User: What is the target here, and where on it does the binder sit?

Expert: It is the 2,3-diphosphoglycerate-dependent phosphoglycerate mutase from Lysinibacillus, an enzyme of glycolysis. The modelled site combines aromatic surface (Tyr87, Tyr96, Trp99, Phe158, Trp159, Tyr161), the loop Glu155-Gln156-Pro157, and charged residues including Arg11, Lys21, Asp101 and Arg145.

User: These are the sequences. The binder is a nanobody, and I number both chains sequentially as shown.
Target: MDNTVIVRLMRHAPTKENLEKRYLGWTDAALADISKLSIVDKNVMKVYGSDLRRCRETAAHYFPNATYITDWRLRESNFGEFEGKTYEELKSDHRYCAWLDNPVLSPPPNGEGFAAFCQRVKEGFSALPRDEDDYYVVAHGGVIRALLVEFAPVEQPFWTYNVPHDKMFTLTFSRKAWEEGNRCMSLLEEPIMEKPTML
Starting binder: QVQLQESGGGLVQPGGSLRLSCAASGRLYSAFLASWFRQAPGKEREFVAVAFRKKGSTFYADSVQGRFTVSRDDAKNTVYLQMNSLKPEDTAVYYCAISLPPWVYGDDSYWGQGTQVTVSA

A model of the two together, with the target as the first chain:
Amino acid sequence: MDNTVIVRLMRHAPTKENLEKRYLGWTDAALADISKLSIVDKNVMKVYGSDLRRCRETAAHYFPNATYITDWRLRESNFGEFEGKTYEELKSDHRYCAWLDNPVLSPPPNGEGFAAFCQRVKEGFSALPRDEDDYYVVAHGGVIRALLVEFAPVEQPFWTYNVPHDKMFTLTFSRKAWEEGNRCMSLLEEPIMEKPTML
Amino acid sequence: QVQLQESGGGLVQPGGSLRLSCAASGRLYSAFLASWFRQAPGKEREFVAVAFRKKGSTFYADSVQGRFTVSRDDAKNTVYLQMNSLKPEDTAVYYCAISLPPWVYGDDSYWGQGTQVTVSA
């Protein structure tokens, strides 16, 4: 029996704001259309994730029999004054342009700095119980990117990860790497789909 | 919405050079980043290089640092990858990708079809 830990990261299902291409951080939006959500796995009994409504609703529909355990440190970045706005609405705002040119050092007005965001996400993830073998996490596009920067087998820049709503990121850690907070051995990206039963 | 087409691949000897181009159907000037990935047979797709919106802001995978140069010409809607000192391990299908707003924490990436690069003696 391999002594491995498996962590499955999922982005919440789409909101209306996502479909309209609006920035969405701490604004507590609902899912766009819950009637289209399928059960992912009814045998999963515990799911971790963000306390924001869109993650709670996603977790409830994907894992109907699970207890959902939240941590606010797993929230998406706070986009401050850019919340709810589109690129077209913001493109002439020089503070928005400054943020696009240097998002690491130029935070959104009244929003969250990049370093602070990444740090709290790492802290929230590190607070997961360390004695389990399987973890399901429902979170946000920025959160998954921040975790992949820290824990994917090979480092690449935060902004180069693609995190769509219909993809699951499966990180396989050795027990030692998991307990020490080191990188996983492998990363698998697969569609979020109902787990097949034995055929 | 945006279509990408890579070109410039081919067969080259070790130590040789190739220049890949990625033609976008439009809107490159609004992309937060333009990047190159590659996939060798039987392997996962891996990151190669990225050109950020701010001119001169680039990042490279360790395996290509110093040998490859990524650039973008927003006026021509074209992304480039200059590949020098090519090695057999650079053999792969190379894919171009761009990310449009509200990308910074979003998921609007557009991908090309890929172009084959083969490095063999």

Expert: In the starting model, the binder's Phe47, Phe52 and Phe59 cover target residues between Gln156 and Thr160, while CDR3 reaches toward Tyr87, Phe79 and Lys21. The structures and the effects described here are all computed, the effects being judged from modelled interfaces, and no experiment has confirmed any of them.

User: Take S30I in CDR1 with G106V and S109F in CDR3. What happens?

Expert: Together they are predicted to be beneficial, so all three mutations enter the working design. Ser30 hardly meets the target's Tyr87, whereas Ile30 rests against it. Val106 gains a backbone hydrogen bond to Arg145. Ser109 gives up a hydrogen bond to Asn162, but Phe109 covers Thr160, Tyr161 and Asn162. A likely reason is the added nonpolar surface, though the three mutations can't be ranked.

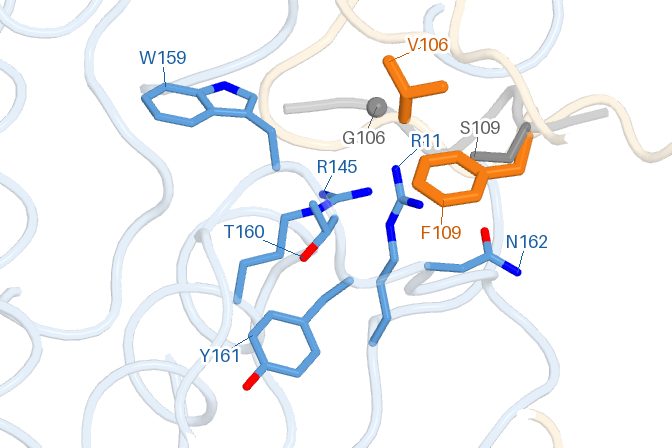
S109F and G106V in close-up, old side chains gray and new ones orange, with target residues including Arg145, Thr160, Tyr161 and Asn162 in blue. Each close-up shows one of several predicted models, with close polar atoms joined by dashes; the text counts only contacts that most of the models share.

User: Next, F32I in CDR1, F52Q in CDR2 and Y105M in CDR3?

Expert: This design is predicted to bind far worse, and the working design stays as it was. Phe32 lies on the target's Pro103 and Trp159; Ile32 touches Leu100 instead. Phe52 covers Pro157 and Trp159, but Gln52 only grazes Trp159. Met105 keeps Phe79 while losing Glu76 and a backbone hydrogen bond to Arg11. The loss of two aromatic rings beside Trp159 is a plausible cause, but the mutations are not separated.

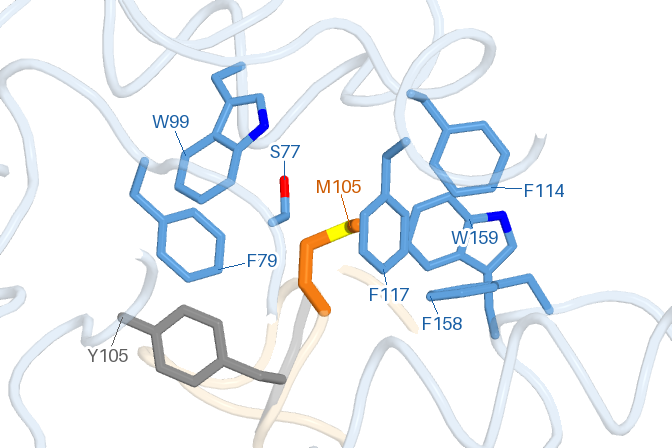
Y105M in close-up, with target residues including Phe79, Trp99, Phe158 and Trp159.

User: What about three CDR3 mutations, P102Y, Y105D and D107H?

Expert: Predicted binding is about unchanged, so none is carried forward. Pro102 touches Lys21 and Tyr23, while Tyr102 moves to Tyr87. Asp105 loses Tyr105's contacts with Glu76 and Phe79, and His107 loses Asp107's hydrogen bond to His165. Ile30 also leaves Tyr87. Despite these losses the computed effect is neutral, which the contacts alone don't explain.

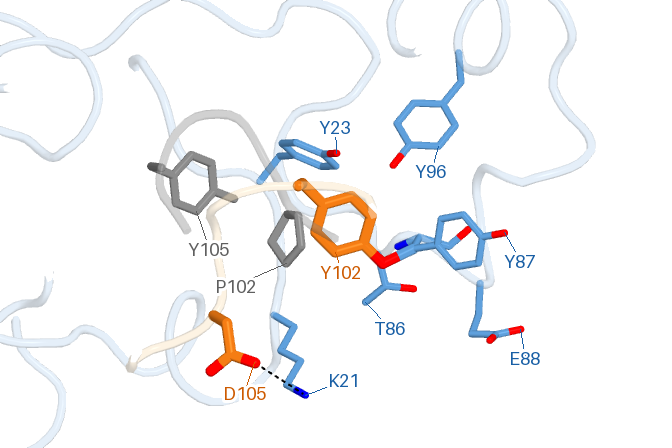
Y105D and P102Y in close-up, with target residues including Lys21, Tyr23, Tyr87 and Tyr96.

User: And I30M in CDR1 with P102Q and D107Y in CDR3?

Expert: That combination is predicted to be deleterious, and the working design is kept. Met30 still covers Tyr87. Gln102 trades Lys21 and Tyr23 for Tyr87, and Tyr107 leaves Pro164 and His165 for Glu76, Gly141, Gly142 and Arg145. The previous design gave up much the same contacts at 102 and 107 without a penalty, so those losses don't account for this result.

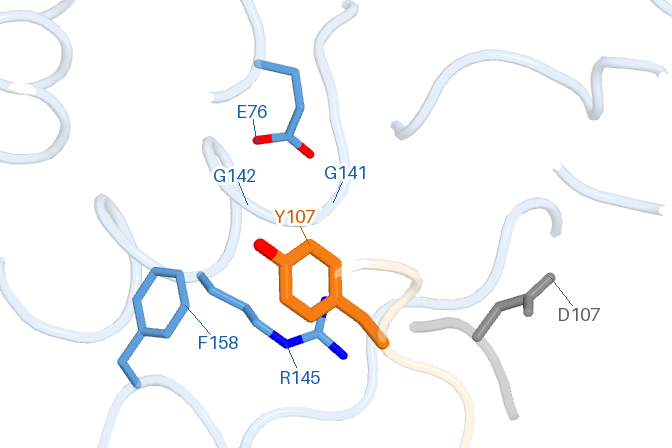
D107Y in close-up, with target residues including Glu76, Gly142, Arg145 and Phe158.

User: Now Y105R and F109L, both in CDR3?

Expert: Predicted binding is weaker, so neither mutation is kept. Arg105 holds on to Phe79 but loses Glu76 and the backbone hydrogen bond to Arg11. Leu109 retains Asn162 and drops Thr160 and Tyr161. One inference is that leucine, smaller and not aromatic, covers this patch less well than phenylalanine, though Y105R could share the blame.

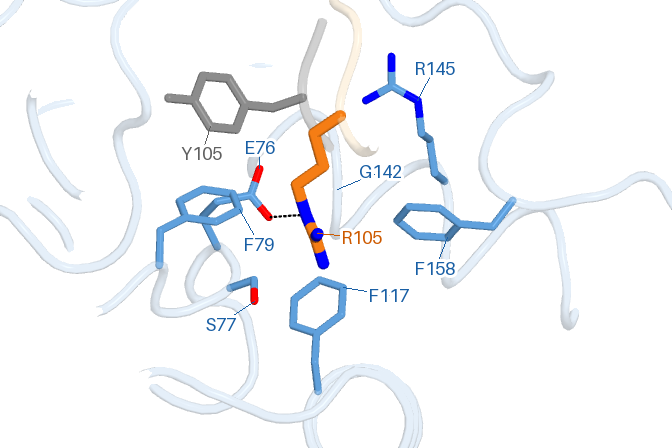
Y105R in close-up, with target residues including Glu76, Phe79, Arg145 and Phe158.

User: How does K54R in CDR2 with P101V in CDR3 do?

Expert: The pair is predicted to stabilize the complex, and both mutations join the working design. Residue 54 makes only slight contact with the target's Asp101 either way, and Val101 keeps Pro101's place against Tyr87. The larger change is next door: the binder's Pro102 leaves Lys21 and Tyr23 for Trp99 and Leu100. That shift toward nonpolar surface may be what helps, but the pair shares the credit.

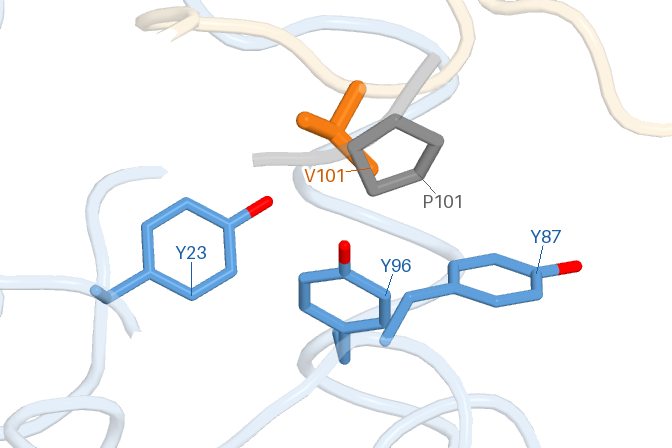
P101V in close-up, with target residues Tyr23, Tyr87 and Tyr96.

User: Then I30S in CDR1, with V101L and V106S in CDR3?

Expert: These are predicted to be neutral as a set, and the working design does not change. Ile30 was only grazing Tyr87 by now, and Ser30 makes no steady contact. Leu101 keeps Tyr87 and adds Leu100, while Ser106 swaps Asn18 for Lys21. The small gain at 101 may offset what is lost at 30.

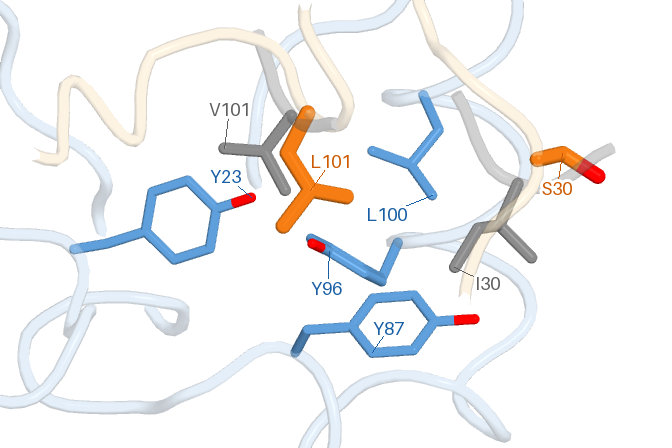
V101L and I30S in close-up, with target residues Tyr23, Tyr87, Tyr96 and Leu100.

User: Let's try L33S in CDR1 and Y105S in CDR3.

Expert: The effect is predicted to be harmless, with no gain to carry forward. Ser33 loses Leu33's contact with Trp159. Ser105 gives up Tyr23, Glu76, Phe79 and the backbone hydrogen bond to Arg11. On paper that is a lot to lose, and the contacts don't show why it costs so little; perhaps neither side chain contributes much here.

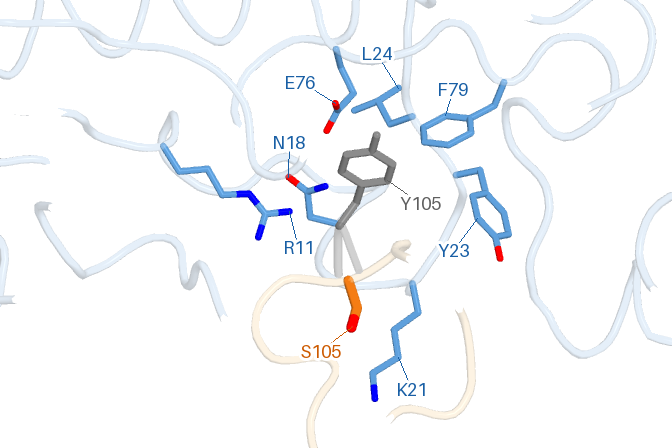
Y105S in close-up, with target residues including Arg11, Lys21, Glu76 and Phe79.

User: What do F32M in CDR1 and L100V and P102A in CDR3 do?

Expert: They are predicted to destabilize the complex severely, so the working design stands. Met32 keeps Pro103 and Trp159 but loses the target's Leu100. Ala102 keeps Trp99 and also loses Leu100. The binder's own residue 100 has no steady target contact before or after. Asp107 gains a salt bridge with Arg11, evidently not enough to compensate. Smaller or non-aromatic side chains probably cover the nonpolar surface less well, but F32M and P102A aren't separated.

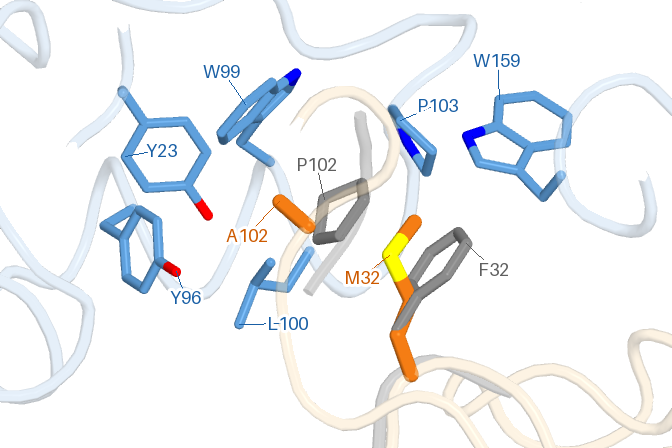
P102A and F32M in close-up, with target residues including Trp99, Leu100, Pro103 and Trp159.

User: And R27T in CDR1, F52V in CDR2 and P102W in CDR3?

Expert: This set is predicted to be very harmful, and nothing is kept. Residue 27 makes no steady contact in either form. Val52 loses both Pro157 and Trp159. Trp102 spreads over Trp99, Pro103, Phe158 and Trp159, but Phe32 comes off Pro103 and Trp159. Valine is probably too small to replace the ring at 52, although the new tryptophan may contribute to the damage.

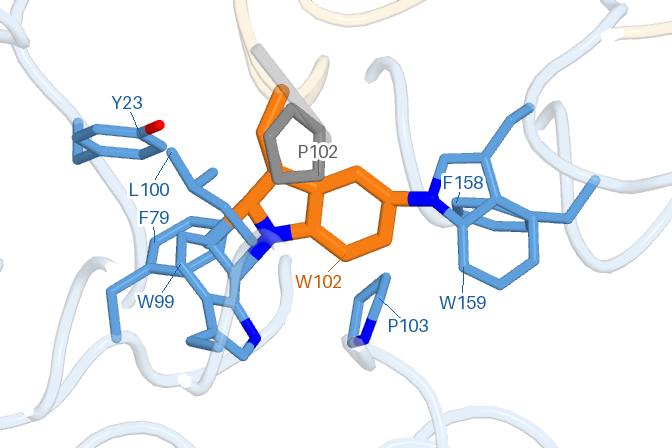
P102W in close-up, with target residues including Trp99, Pro103, Phe158 and Trp159.

User: F52V again, this time with D107P in CDR3?

Expert: Predicted binding is again far weaker, and the working design is unchanged. Val52 loses Pro157 and Trp159 as before. Asp107 has no steady contact in the current model, and Pro107 actually gains Val163. The loss of the aromatic ring at 52 is therefore the likelier cause, though F52V is not tested alone.

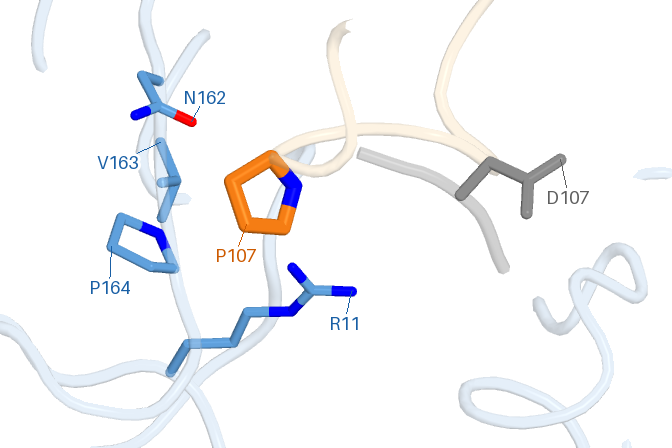
D107P in close-up, with target residues Arg11, Asn162, Val163 and Pro164.

User: What about Y105R with V106Q, neighbors in CDR3?

Expert: Neither helpful nor harmful, by prediction, so the working design remains. Arg105 drops Tyr23, Glu76 and Phe79 and lies against Lys21, a like charge. Gln106 keeps Asn18 and adds Leu19. Since Y105R is tolerated here, F109L looks the likelier problem in the earlier pairing, though the background has changed since.

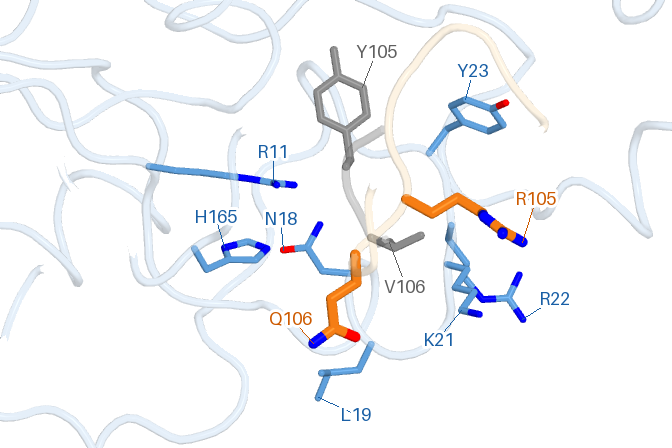
Y105R and V106Q in close-up, with target residues including Arg11, Asn18, Leu19 and Lys21.

User: Now Y29D in CDR1 with S99L and W103F in CDR3?

Expert: The trio is predicted to be helpful, and all three mutations are carried forward. Residues 29 and 99 make little or no contact in either form. Trp103 touches a broad set including Ser77, Phe79, Trp99, Phe114, Phe117 and Phe158; Phe103 keeps Phe79, Trp99 and Phe158 and adds Tyr23 and Trp159. Pro102 also gains a backbone hydrogen bond to Tyr23. A smaller ring may suit this aromatic pocket better, but the credit remains shared.

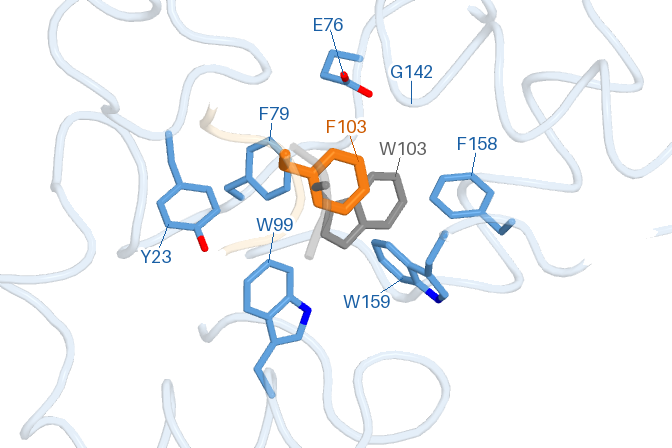
W103F in close-up, with target residues including Tyr23, Phe79, Trp99, Phe158 and Trp159.

User: Does L28T in CDR1 with V104L and Y105S in CDR3 change anything?

Expert: Hardly: the set is predicted to be neutral and is not adopted. Residue 28 has no steady contact either way. Leu104 keeps Tyr23 but loses Lys21, and Ser105 moves from Lys21 to Asn18. Asp29 gains a hydrogen bond to Tyr87 but sits near Glu88, a like charge, while Ile30 leaves Tyr87. These gains and losses may roughly cancel.

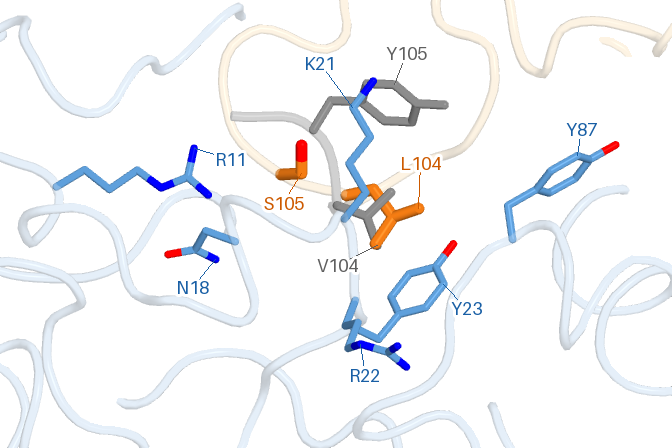
V104L and Y105S in close-up, with target residues including Asn18, Lys21, Tyr23 and Tyr87.

User: How about R53G and F59W in CDR2 with F109Y in CDR3?

Expert: This design is predicted to bind worse, and the working design is retained. Gly53 loses Arg53's contact with Leu100 and its salt bridge with Asp101. Trp59 keeps Pro157 and adds Glu155 and Gln156. Tyr109 gains side-chain hydrogen bonds to the backbone of Trp159 and Thr160 but loses Tyr161. The missing charge pair at 53 is a reasonable suspect, not an isolated one.

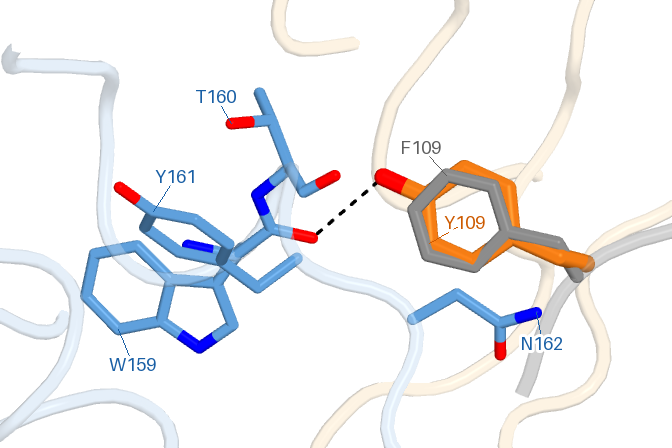
F109Y in close-up, with target residues Trp159, Thr160, Tyr161 and Asn162.

User: And L28T and V104L without the change at 105?

Expert: Again predicted binding is about the same, and neither is kept. Leu104 holds Lys21 and Tyr23 and adds Arg22, while the changes around Asp29 and Ile30 recur. Leucine and valine are both nonpolar, which fits the small effect. Comparing the two designs also suggests that Y105S matters little in this setting.

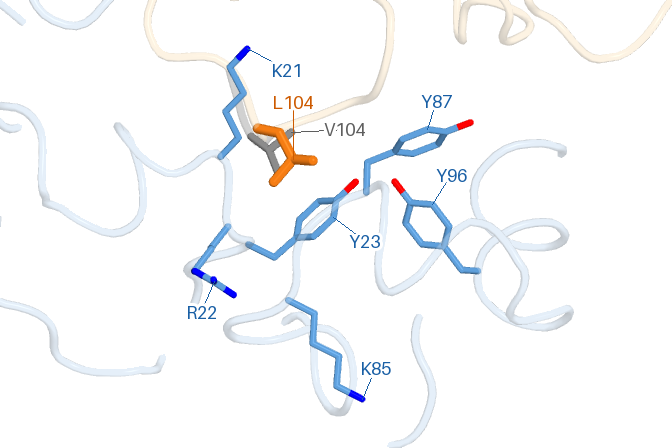
V104L in close-up, with target residues including Lys21, Arg22, Tyr23 and Tyr87.

User: What of P102W, V104D and Y105T, all in CDR3?

Expert: Together they are predicted to be deleterious, so the working design holds. Trp102 gains Trp99 but loses Leu100 and the backbone hydrogen bond to Tyr23. Asp104 forms a salt bridge with Arg11, yet leaves Lys21 and Tyr23 and sits near Glu76, a like charge. Thr105 makes only glancing contacts. That repulsion may offset the new salt bridge, though the three effects can't be separated.

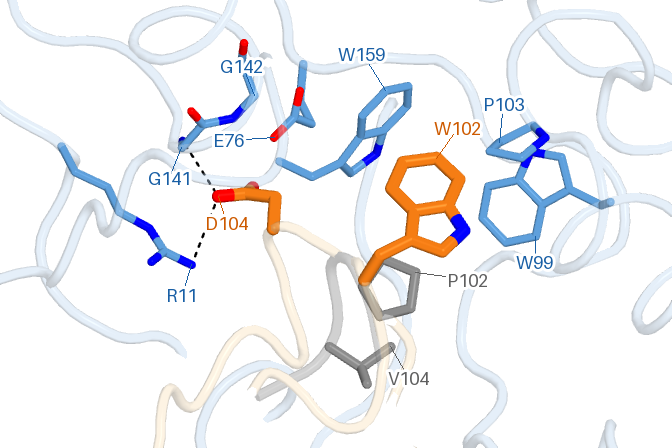
V104D and P102W in close-up, with target residues including Arg11, Glu76, Trp99 and Trp159.

User: Which design is best overall, then?

Expert: The one carrying S30I, G106V, S109F, K54R, P101V, Y29D, S99L and W103F. Its predicted binding is far stronger than the starting design's, and its interface is modelled with confidence.
Final binder: QVQLQESGGGLVQPGGSLRLSCAASGRLDIAFLASWFRQAPGKEREFVAVAFRRKGSTFYADSVQGRFTVSRDDAKNTVYLQMNSLKPEDTAVYYCAILLVPFVYVDDFYWGQGTQVTVSA

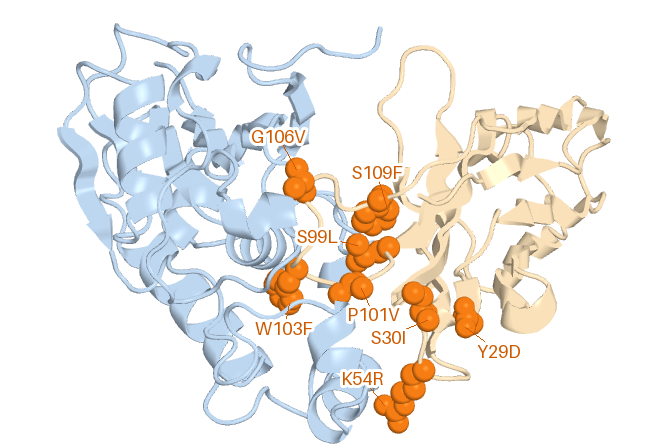
The whole final complex, target pale blue and binder pale orange, with side chains that differ from the start shown as orange spheres.

User: So what does this target want from a binder?

Expert: The predictions favor aromatic side chains around Trp159. Phe32 and Phe52 look most important: every design that replaces either is far worse, though always alongside other mutations. Phe109 is favored over serine, leucine and tyrosine, again in combinations. At 103, phenylalanine appears to suit the aromatic pocket at least as well as tryptophan.

Around these, the predictions favor keeping Pro102, since no substitute improves on it, and a nonpolar residue at 104, where leucine matches valine. Arg53 is worth keeping for its salt bridge with Asp101. Position 101 accepts valine or leucine against Tyr87.

Positions 33, 105 and 106 look more forgiving: serine is tolerated at each, and arginine at 105 in one of two designs. What to avoid, on these predictions, is shrinking the rings at 32 or 52, or placing an acid at 104 near Glu76. A new salt bridge or a larger side chain doesn't reliably repay lost nonpolar contact.